# Designing a minibinder for ribosomal protein bL17

The target was the bacterial large ribosomal subunit protein bL17.

Target sequence: MRHRCRVPKLGKPADQRKALLRSLATELIRHGRIKTTKTRAKAVRSEVEKMITLAKSGTLAARRQVLGYLYLSGSPDRKEHMLKKKQLVHALFEQAPDRYADRQGGYTRILPTVPRRGDNAEMAIIELV

Starting binder sequence: DEADRRAVRRAIRAALRVIRERGLENVKVTLARDPDRVTAYISEYPPGAGPDDANPIQRIRVILRRDGSVTVTPYPRPQ

A model of the two together, with the target as the first chain:
């Protein structure tokens, strides 16, 4: 029997971390600030500053690259997800060249906060400058 | 909070006035809020085109400051 049902492979931990970082970066760009662990904030900073550098260049290629990276969780379907993501990317590309005109990097800041209850995780707020 | 909503409405109104007065068609407008101002970014595209498939024909920045002053400037096309 050549056509049997194949069980999909489960995501590896590295894939899950990348998906989390994409989602956090999207939320940071969307809301301008997020609260997360200190370790995640540092990782998200690297990704978001790459996205802002791309937005400052303003090219269509850069726009496609940012569009392919960002991910809005919680969208009810793929069409709505893509529409909302295009709106977010457009806003970023309109604002970044003006907002960060005088900066070469340093587009975010990380502010430590109280440890999380339960596991005492080091927490931080990361925000767009 | 009510002042913030009022500032946003005034910025939208100012952007719409610019669009009407200059006869712009096929535009996208986005807003950015800062503590001291609201900025409207207006981008005009070729007919039938949008941000995902063309560069804008022109871009205009409309800045509404806390004192009510409005500045309208060209906004350079990114390259």
């Amino acid at each position: 029997m050549r056509h049997r049902c194949r069980v999909p492979k489960l995501g590896k931990p590295a894939d899950q971390r990348k998906a989390l970082l994409r989602s956090l970066a999207t939320e940071l760009i969307r809301h301008g600030r997020i609260k997360t662990t200190k370790t995640r904030a540092k990782a998200v900073r690297s990704e978001v500053e790459k996205m802002i550098t791309l937005a400052k260049s303003g090219t269509l290629a850069a726009r496609r690259q940012v569009l392919g990276y960002l991910y809005l969780s919680g969208s009810p379907d793929r069409k709505e997800h893509m529409l909302k993501k295009k709106q977010l990317v457009h806003a970023l590309f309109e604002q970044a060249p003006d907002r960060y005109a005088d900066r070469q990097g340093g587009y975010t800041r990380i502010l430590p906060t109280v440890p999380r209850r339960g596991d005492n995780a080091e927490m931080a707020i990361i925000e767009l400058v | 909070d009510e002042a913030d909503r009022r500032a946003v409405r005034r910025a939208i109104r100012a952007a719409l006035r610019v669009i009407r007065e200059r006869g712009l068609e096929n535009v996208k407008v986005t807003l950015a809020r800062d503590p001291d101002r609201v900025t409207a970014y207006i981008s005009e595209y070729p007919p039938g085109a949008g941000p995902d498939d063309a560069n804008p024909i022109q871009r205009i920045r409309v800045i509404l400051r806390r004192d009510g002053s409005v500045t309208v400037t060209p906004y350079p096309r990114p390259q």

Every structure here, and every gain, loss or lack of change, was estimated by computation rather than measured.

## p.Arg33Pro

Binder Arg33, in the first strand, had no lasting contact with the target. With proline there, the variant ranked better and became the template, the design on which further replacements were made and judged. Proline made no steady contact either, so the contacts did not explain the gain.

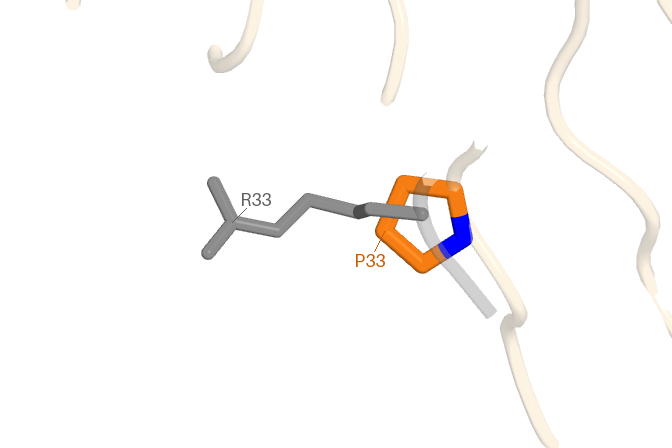
The p.Arg33Pro site, with the old side chain gray and the new one orange; target residues, blue in close-ups, are too distant to appear. These views use one predicted model apiece and draw its polar contacts as dashes; the description keeps to bonds found in a majority of the models.

## p.Tyr41Glu

Binder Tyr41, in the second strand, lay against target Glu94, Gln95 and Asp98 and hydrogen-bonded to Asp98. Predicted affinity fell sharply with glutamate. No reliable binding arrangement emerged, plausibly because a negative charge now faced two acidic residues.

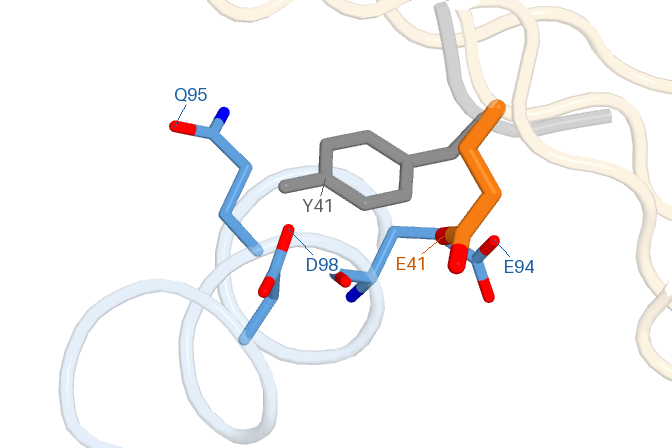
Replacement p.Tyr41Glu overlaid on the template pose, with target Glu94, Gln95 and Asp98.

## p.Thr30Leu + p.Ala32Val + p.Pro51Lys + p.Asp52Asn

In the binder's first strand, Thr30 touched target Ala91 and Glu94, and Ala32 touched Gln95. Loop residue Pro51 met target His90 and hydrogen-bonded through its backbone to Arg63, while its neighbour Asp52 formed a salt bridge with target Lys86. The variant came out far behind in the prediction. Its placement was uncertain, and no single replacement could be blamed.

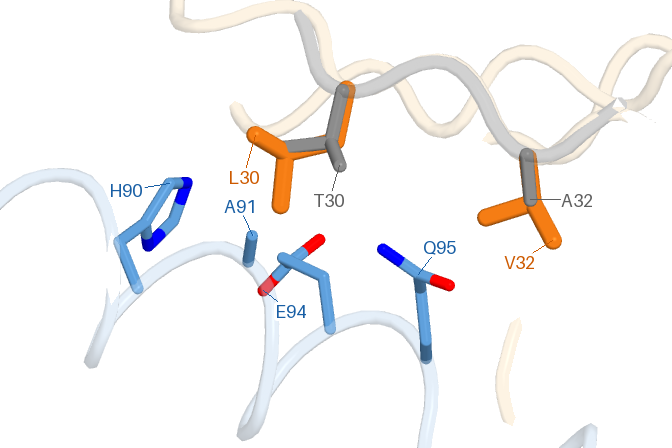
Replacements p.Thr30Leu + p.Ala32Val on the template pose, beside target His90, Ala91, Glu94 and Gln95.

## p.Arg59Tyr

From the binder's third strand, Arg59 formed a salt bridge with target Glu94. The tyrosine variant ranked far worse. It could not be placed with confidence, perhaps because a bulky, neutral ring substitutes poorly for a flexible, charged side chain.

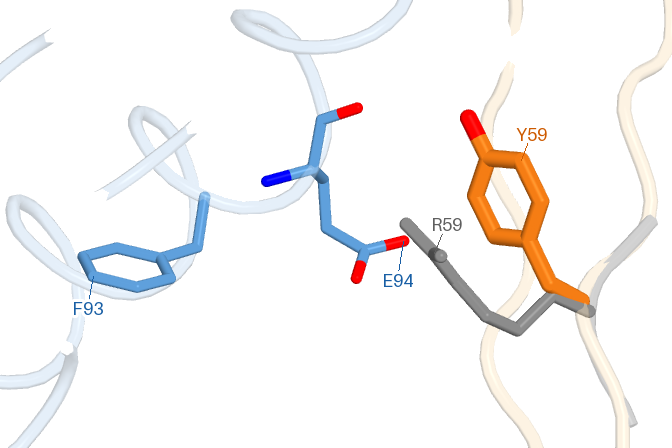
Replacement p.Arg59Tyr on the template pose, near target Phe93 and Glu94.

## p.Pro51Ser

Serine replaced binder Pro51, the loop contact for target Arg63 and His90. Predicted binding was reduced. Both contacts survived, and binder Asp52 gained a backbone hydrogen bond to target Arg64, so the cost may have come from losing proline's restraint on the loop.

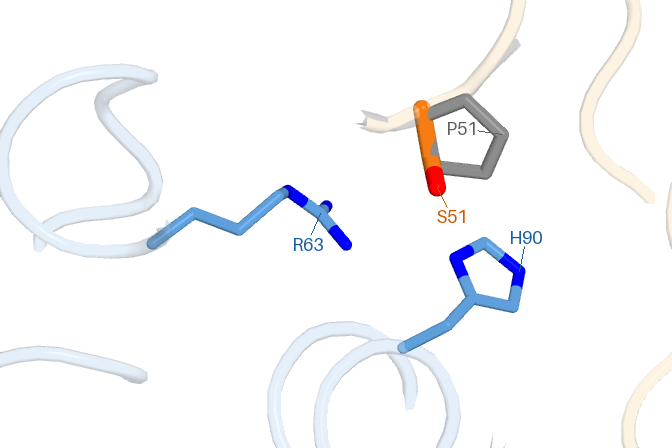
Replacement p.Pro51Ser with target Arg63 and His90.

## p.Arg59Thr

Binder Arg59, the partner of target Glu94, became threonine. This variant was inferior by the score. The short side chain hardly reached Glu94, which instead paired with binder Arg77; that substitute salt bridge may have softened the loss.

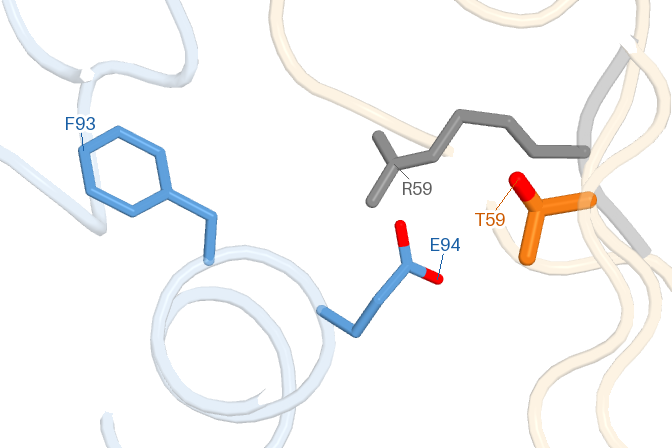
Replacement p.Arg59Thr with target Phe93 and Glu94.

## p.Arg61Glu

Binder Arg61, in the third strand, made a salt bridge with target Asp98. Reversing its charge greatly reduced predicted binding. No dependable complex was modelled, consistent with attraction turning into repulsion.

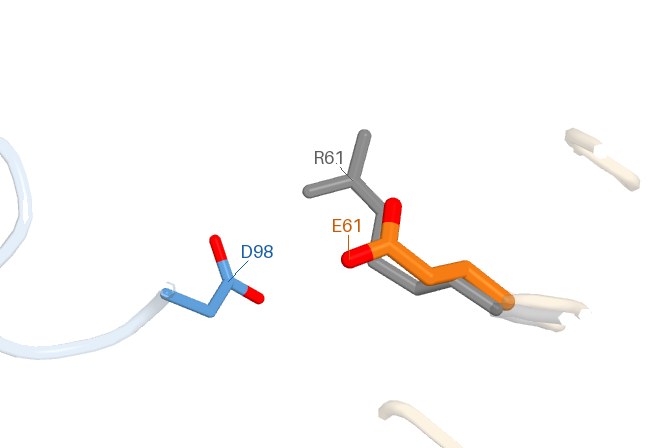
Replacement p.Arg61Glu on the template pose, beside target Asp98.

## p.Pro51Val

Valine was tried at binder Pro51, next to target Arg63 and His90. The variant ranked worse. Valine kept the His90 contact but lost the bond to Arg63, although binder Asp52 gained a backbone bond to target Arg64. As with serine, the loop probably missed proline's rigid ring.

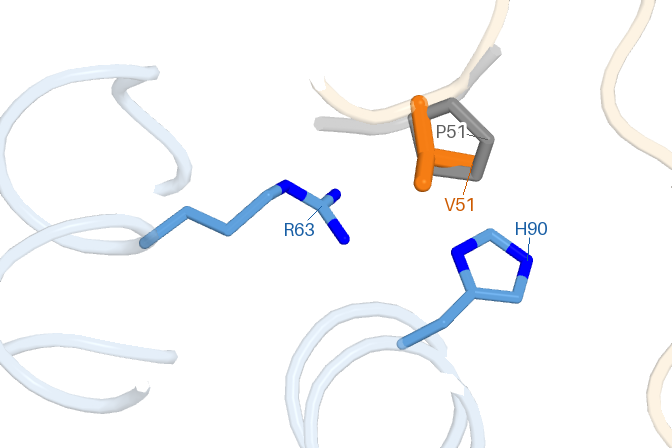
Replacement p.Pro51Val with target Arg63 and His90.

## p.Leu31Ile + p.Ala32Val + p.Arg59Gln + p.Gln79Asn

Binder Leu31 grazed target Gln95, and Ala32 rested against it. Binder Arg59 paired with target Glu94, while the terminal Gln79 brushed target Ser57 and Thr59. Predicted affinity dropped steeply. No convincing pose remained; the lost charge at position 59 was a plausible contributor, though not isolated here.

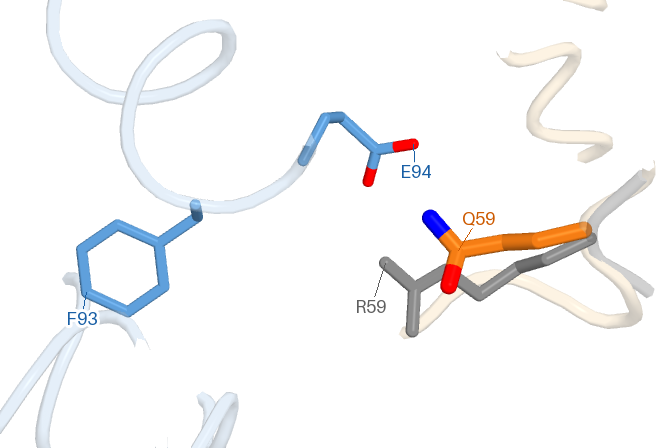
Replacement p.Arg59Gln on the template pose, near target Phe93 and Glu94.

## p.Pro51Lys + p.Ala54Pro + p.Arg59Leu + p.Arg61Lys

In the binder loop, Pro51 engaged target Arg63 and His90, and Ala54 skimmed target Leu60. Binder Arg59 and Arg61 paired with target Glu94 and Asp98, respectively. The combination was far inferior by the score. Its position was unresolved, possibly because the loop and both arginines changed together.

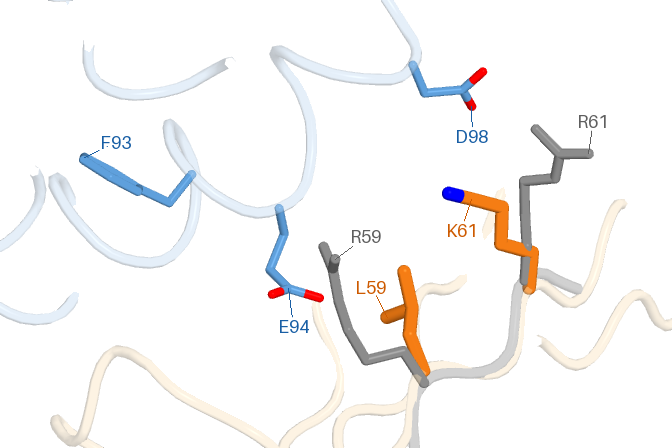
Replacements p.Arg59Leu + p.Arg61Lys on the template pose, with target Phe93, Glu94 and Asp98.

## p.Ala32Glu + p.Tyr41Phe + p.Asn55Gln + p.Tyr75Trp

Binder Ala32 touched target Gln95, Tyr41 hydrogen-bonded to target Asp98, and loop residue Asn55 grazed target Leu60. In another binder loop, Tyr75 lay against Asp98 and hydrogen-bonded to the target backbone at Glu94 and Asp98. The variant ranked far worse and had no trustworthy pose. Removing both tyrosine hydroxyls may have mattered, as might the added negative charge.

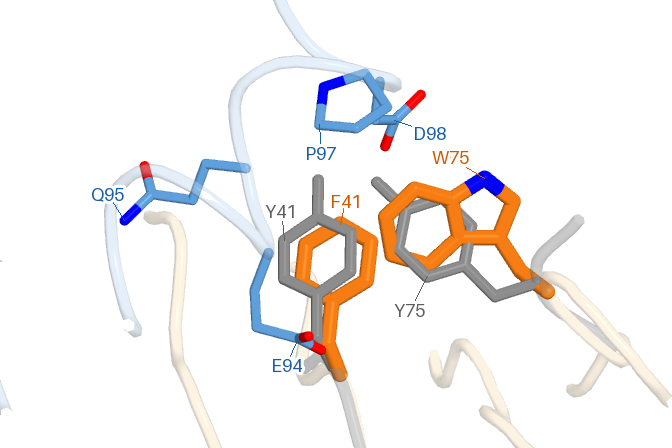
Replacements p.Tyr41Phe + p.Tyr75Trp on the template pose, with target Glu94, Gln95, Pro97 and Asp98.

## p.Tyr41His

Histidine replaced binder Tyr41, which spanned target Glu94, Gln95 and Asp98. Predicted binding was greatly reduced. The modelled complex was uncertain, suggesting that a smaller polar ring could not match tyrosine's surface and reach.

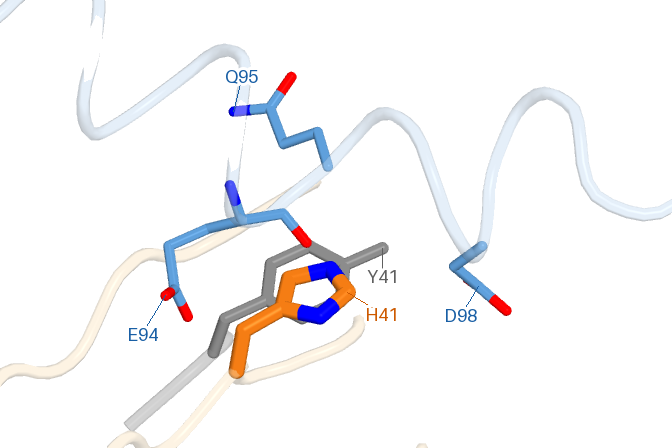
Replacement p.Tyr41His with target Glu94, Gln95 and Asp98.

## p.Tyr41His + p.Pro51Tyr + p.Ala54Ile + p.Asn55Tyr

The same histidine was combined with larger residues in the binder loop, where Pro51 met target Arg63 and His90, and Ala54 and Asn55 lightly touched target Leu60. The prediction put this variant far behind the template. No reliable pose emerged, so the added bulk evidently did not make up for losing Tyr41.

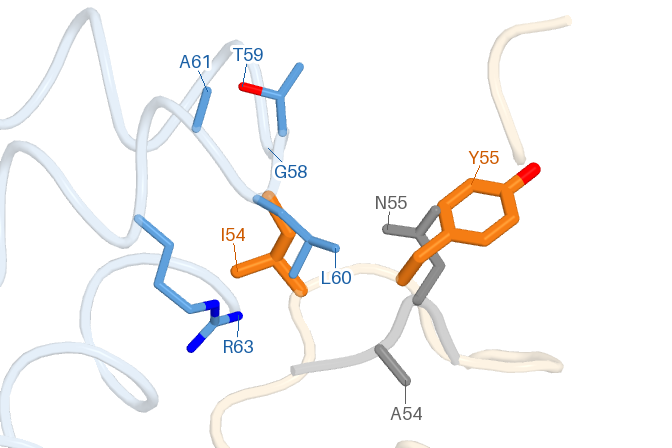
Replacements p.Ala54Ile + p.Asn55Tyr on the template pose, with target Gly58, Thr59, Leu60, Ala61 and Arg63.

## p.Ala32Leu

Binder Ala32 offered only a methyl side chain to target Gln95. With leucine, predicted affinity rose, and this variant became the template. Leu32 reached target Arg99 as well as Gln95, and binder Leu31 regained a backbone hydrogen bond to Gln95 seen in the starting design. The longer side chain probably covered the hydrocarbon stems of these polar residues.

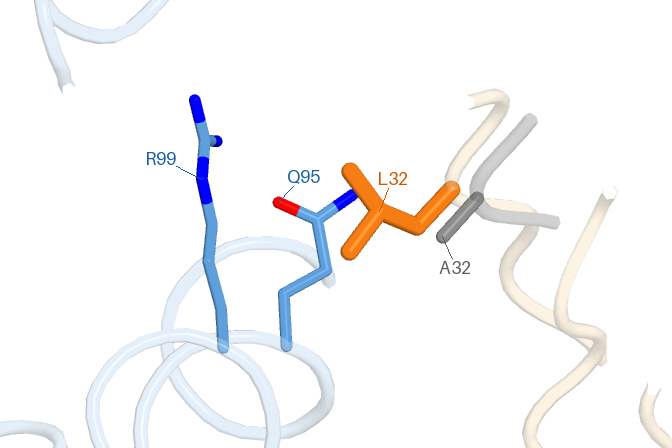
Replacement p.Ala32Leu with target Gln95 and Arg99.

## p.Lys28Ser + p.Ser43Ala + p.Asp53Glu + p.Arg77Val

On the binder's strands, Lys28 rested against target His90 and Ser43 hydrogen-bonded to target Glu94. In its loops, Asp53 and Arg77 brushed target Leu60 and Gly58, respectively. The variant was superior by the score and became the template.

Ser28 added a hydrogen bond to His90, whereas Ala43 lost the bond to Glu94. Glu53 remained marginal, Val77 had no steady contact, and binder Pro78 lost contact with target Ser57 and Pro97. The new bond may have helped, but no replacement was tested alone.

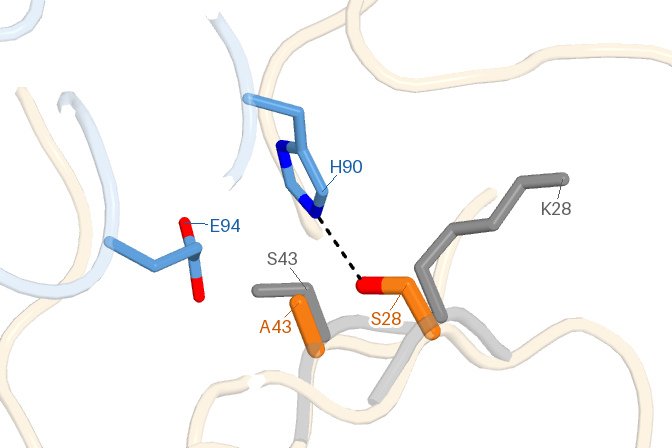
Replacements p.Lys28Ser + p.Ser43Ala with target His90 and Glu94.

## p.Tyr41Ile

Binder Tyr41, still against target Glu94, Gln95 and Asp98, became isoleucine. This ranked far worse, leaving the binder's placement in doubt. Hydrophobic bulk apparently could not stand in for a flat ring tipped with a hydroxyl.

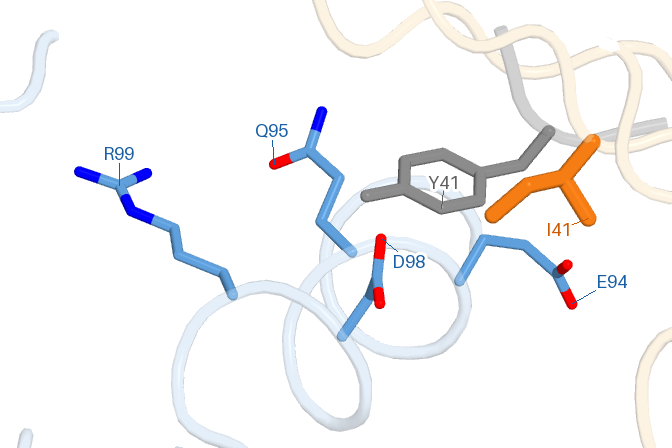
Replacement p.Tyr41Ile with target Glu94, Gln95, Asp98 and Arg99.

## p.Glu53Leu

Binder Glu53, in the loop, only grazed target Leu60. Predicted affinity fell with leucine. The new side chain also made just glancing contact, and binder Asp52 regained its salt bridge to target Lys86, so the contacts left the decline unexplained.

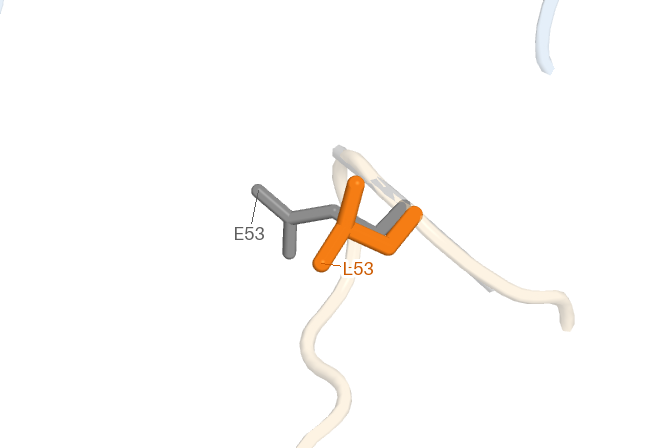
Replacement p.Glu53Leu, with no target residue near enough to draw.

## p.Leu31Thr + p.Pro51His + p.Asn55Leu + p.Arg61His

Binder Leu31 and Pro51 made backbone hydrogen bonds to target Gln95 and Arg63, respectively, and Pro51 also met His90. Binder Asn55 skimmed target Leu60, and Arg61 paired with target Asp98. The variant came out far behind in the prediction.

Thr31 kept its bond, but His51 scarcely reached Arg63 or His90, Leu55 only brushed target Gly58, and His61 touched Asp98 without a salt bridge. Binder Thr30 also lost contact with target Glu94 and Gln95, and binder Tyr75 lost its bond to the Glu94 backbone. These losses probably added up.

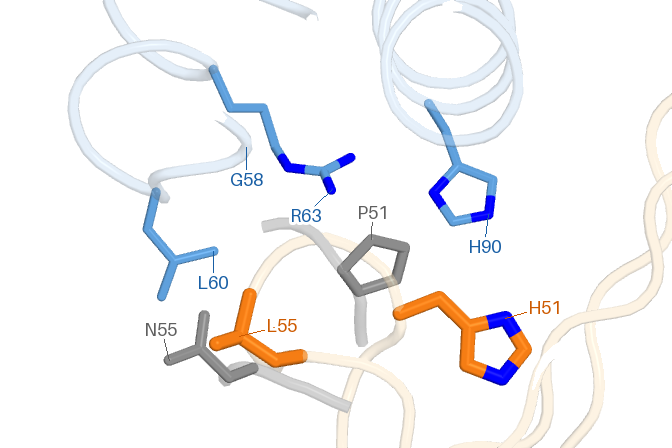
Replacements p.Pro51His + p.Asn55Leu with target Gly58, Leu60, Arg63 and His90.

## The resulting design

The best design carried p.Lys28Ser + p.Ala32Leu + p.Arg33Pro + p.Ser43Ala + p.Asp53Glu + p.Arg77Val. It ranked far better than the start, and its interface was predicted with confidence.

Final binder sequence: DEADRRAVRRAIRAALRVIRERGLENVSVTLLPDPDRVTAYIAEYPPGAGPDEANPIQRIRVILRRDGSVTVTPYPVPQ

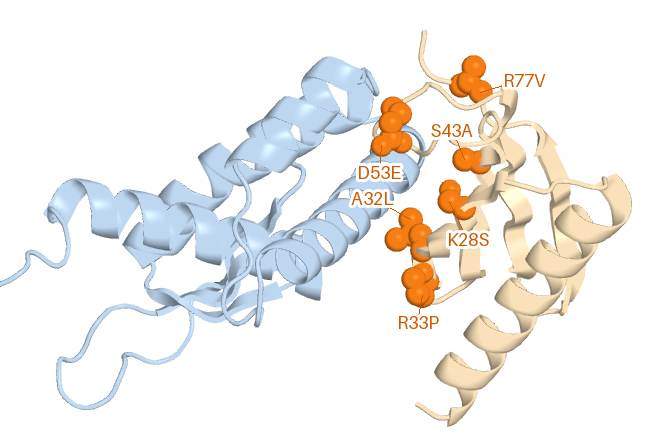
The final complex, with the target pale blue, the binder pale orange and side chains that differ from the start as orange spheres.

The predictions favored a binder that complements the target's helical patch of Glu94, Gln95 and Asp98. This meant tyrosine at binder position 41 to cover all three, and arginines at 59 and 61 to pair with the two acids. Leucine at 32 extended the interface to target Arg99, and proline at 51 suited the loop beside target Arg63 and His90. Proline was also favored at 33, without a steady contact. Binder Ser28, Thr30, Leu31, Asp52, Tyr75 and Pro78 supplied further contacts, though their individual worth was not established.

By the same predictions, the changes to avoid were replacing binder Tyr41 or Pro51, removing the positive charge at 59, reversing it at 61, and putting leucine at 53. Every combination that disturbed position 41, 51, 59 or 61 ranked far worse.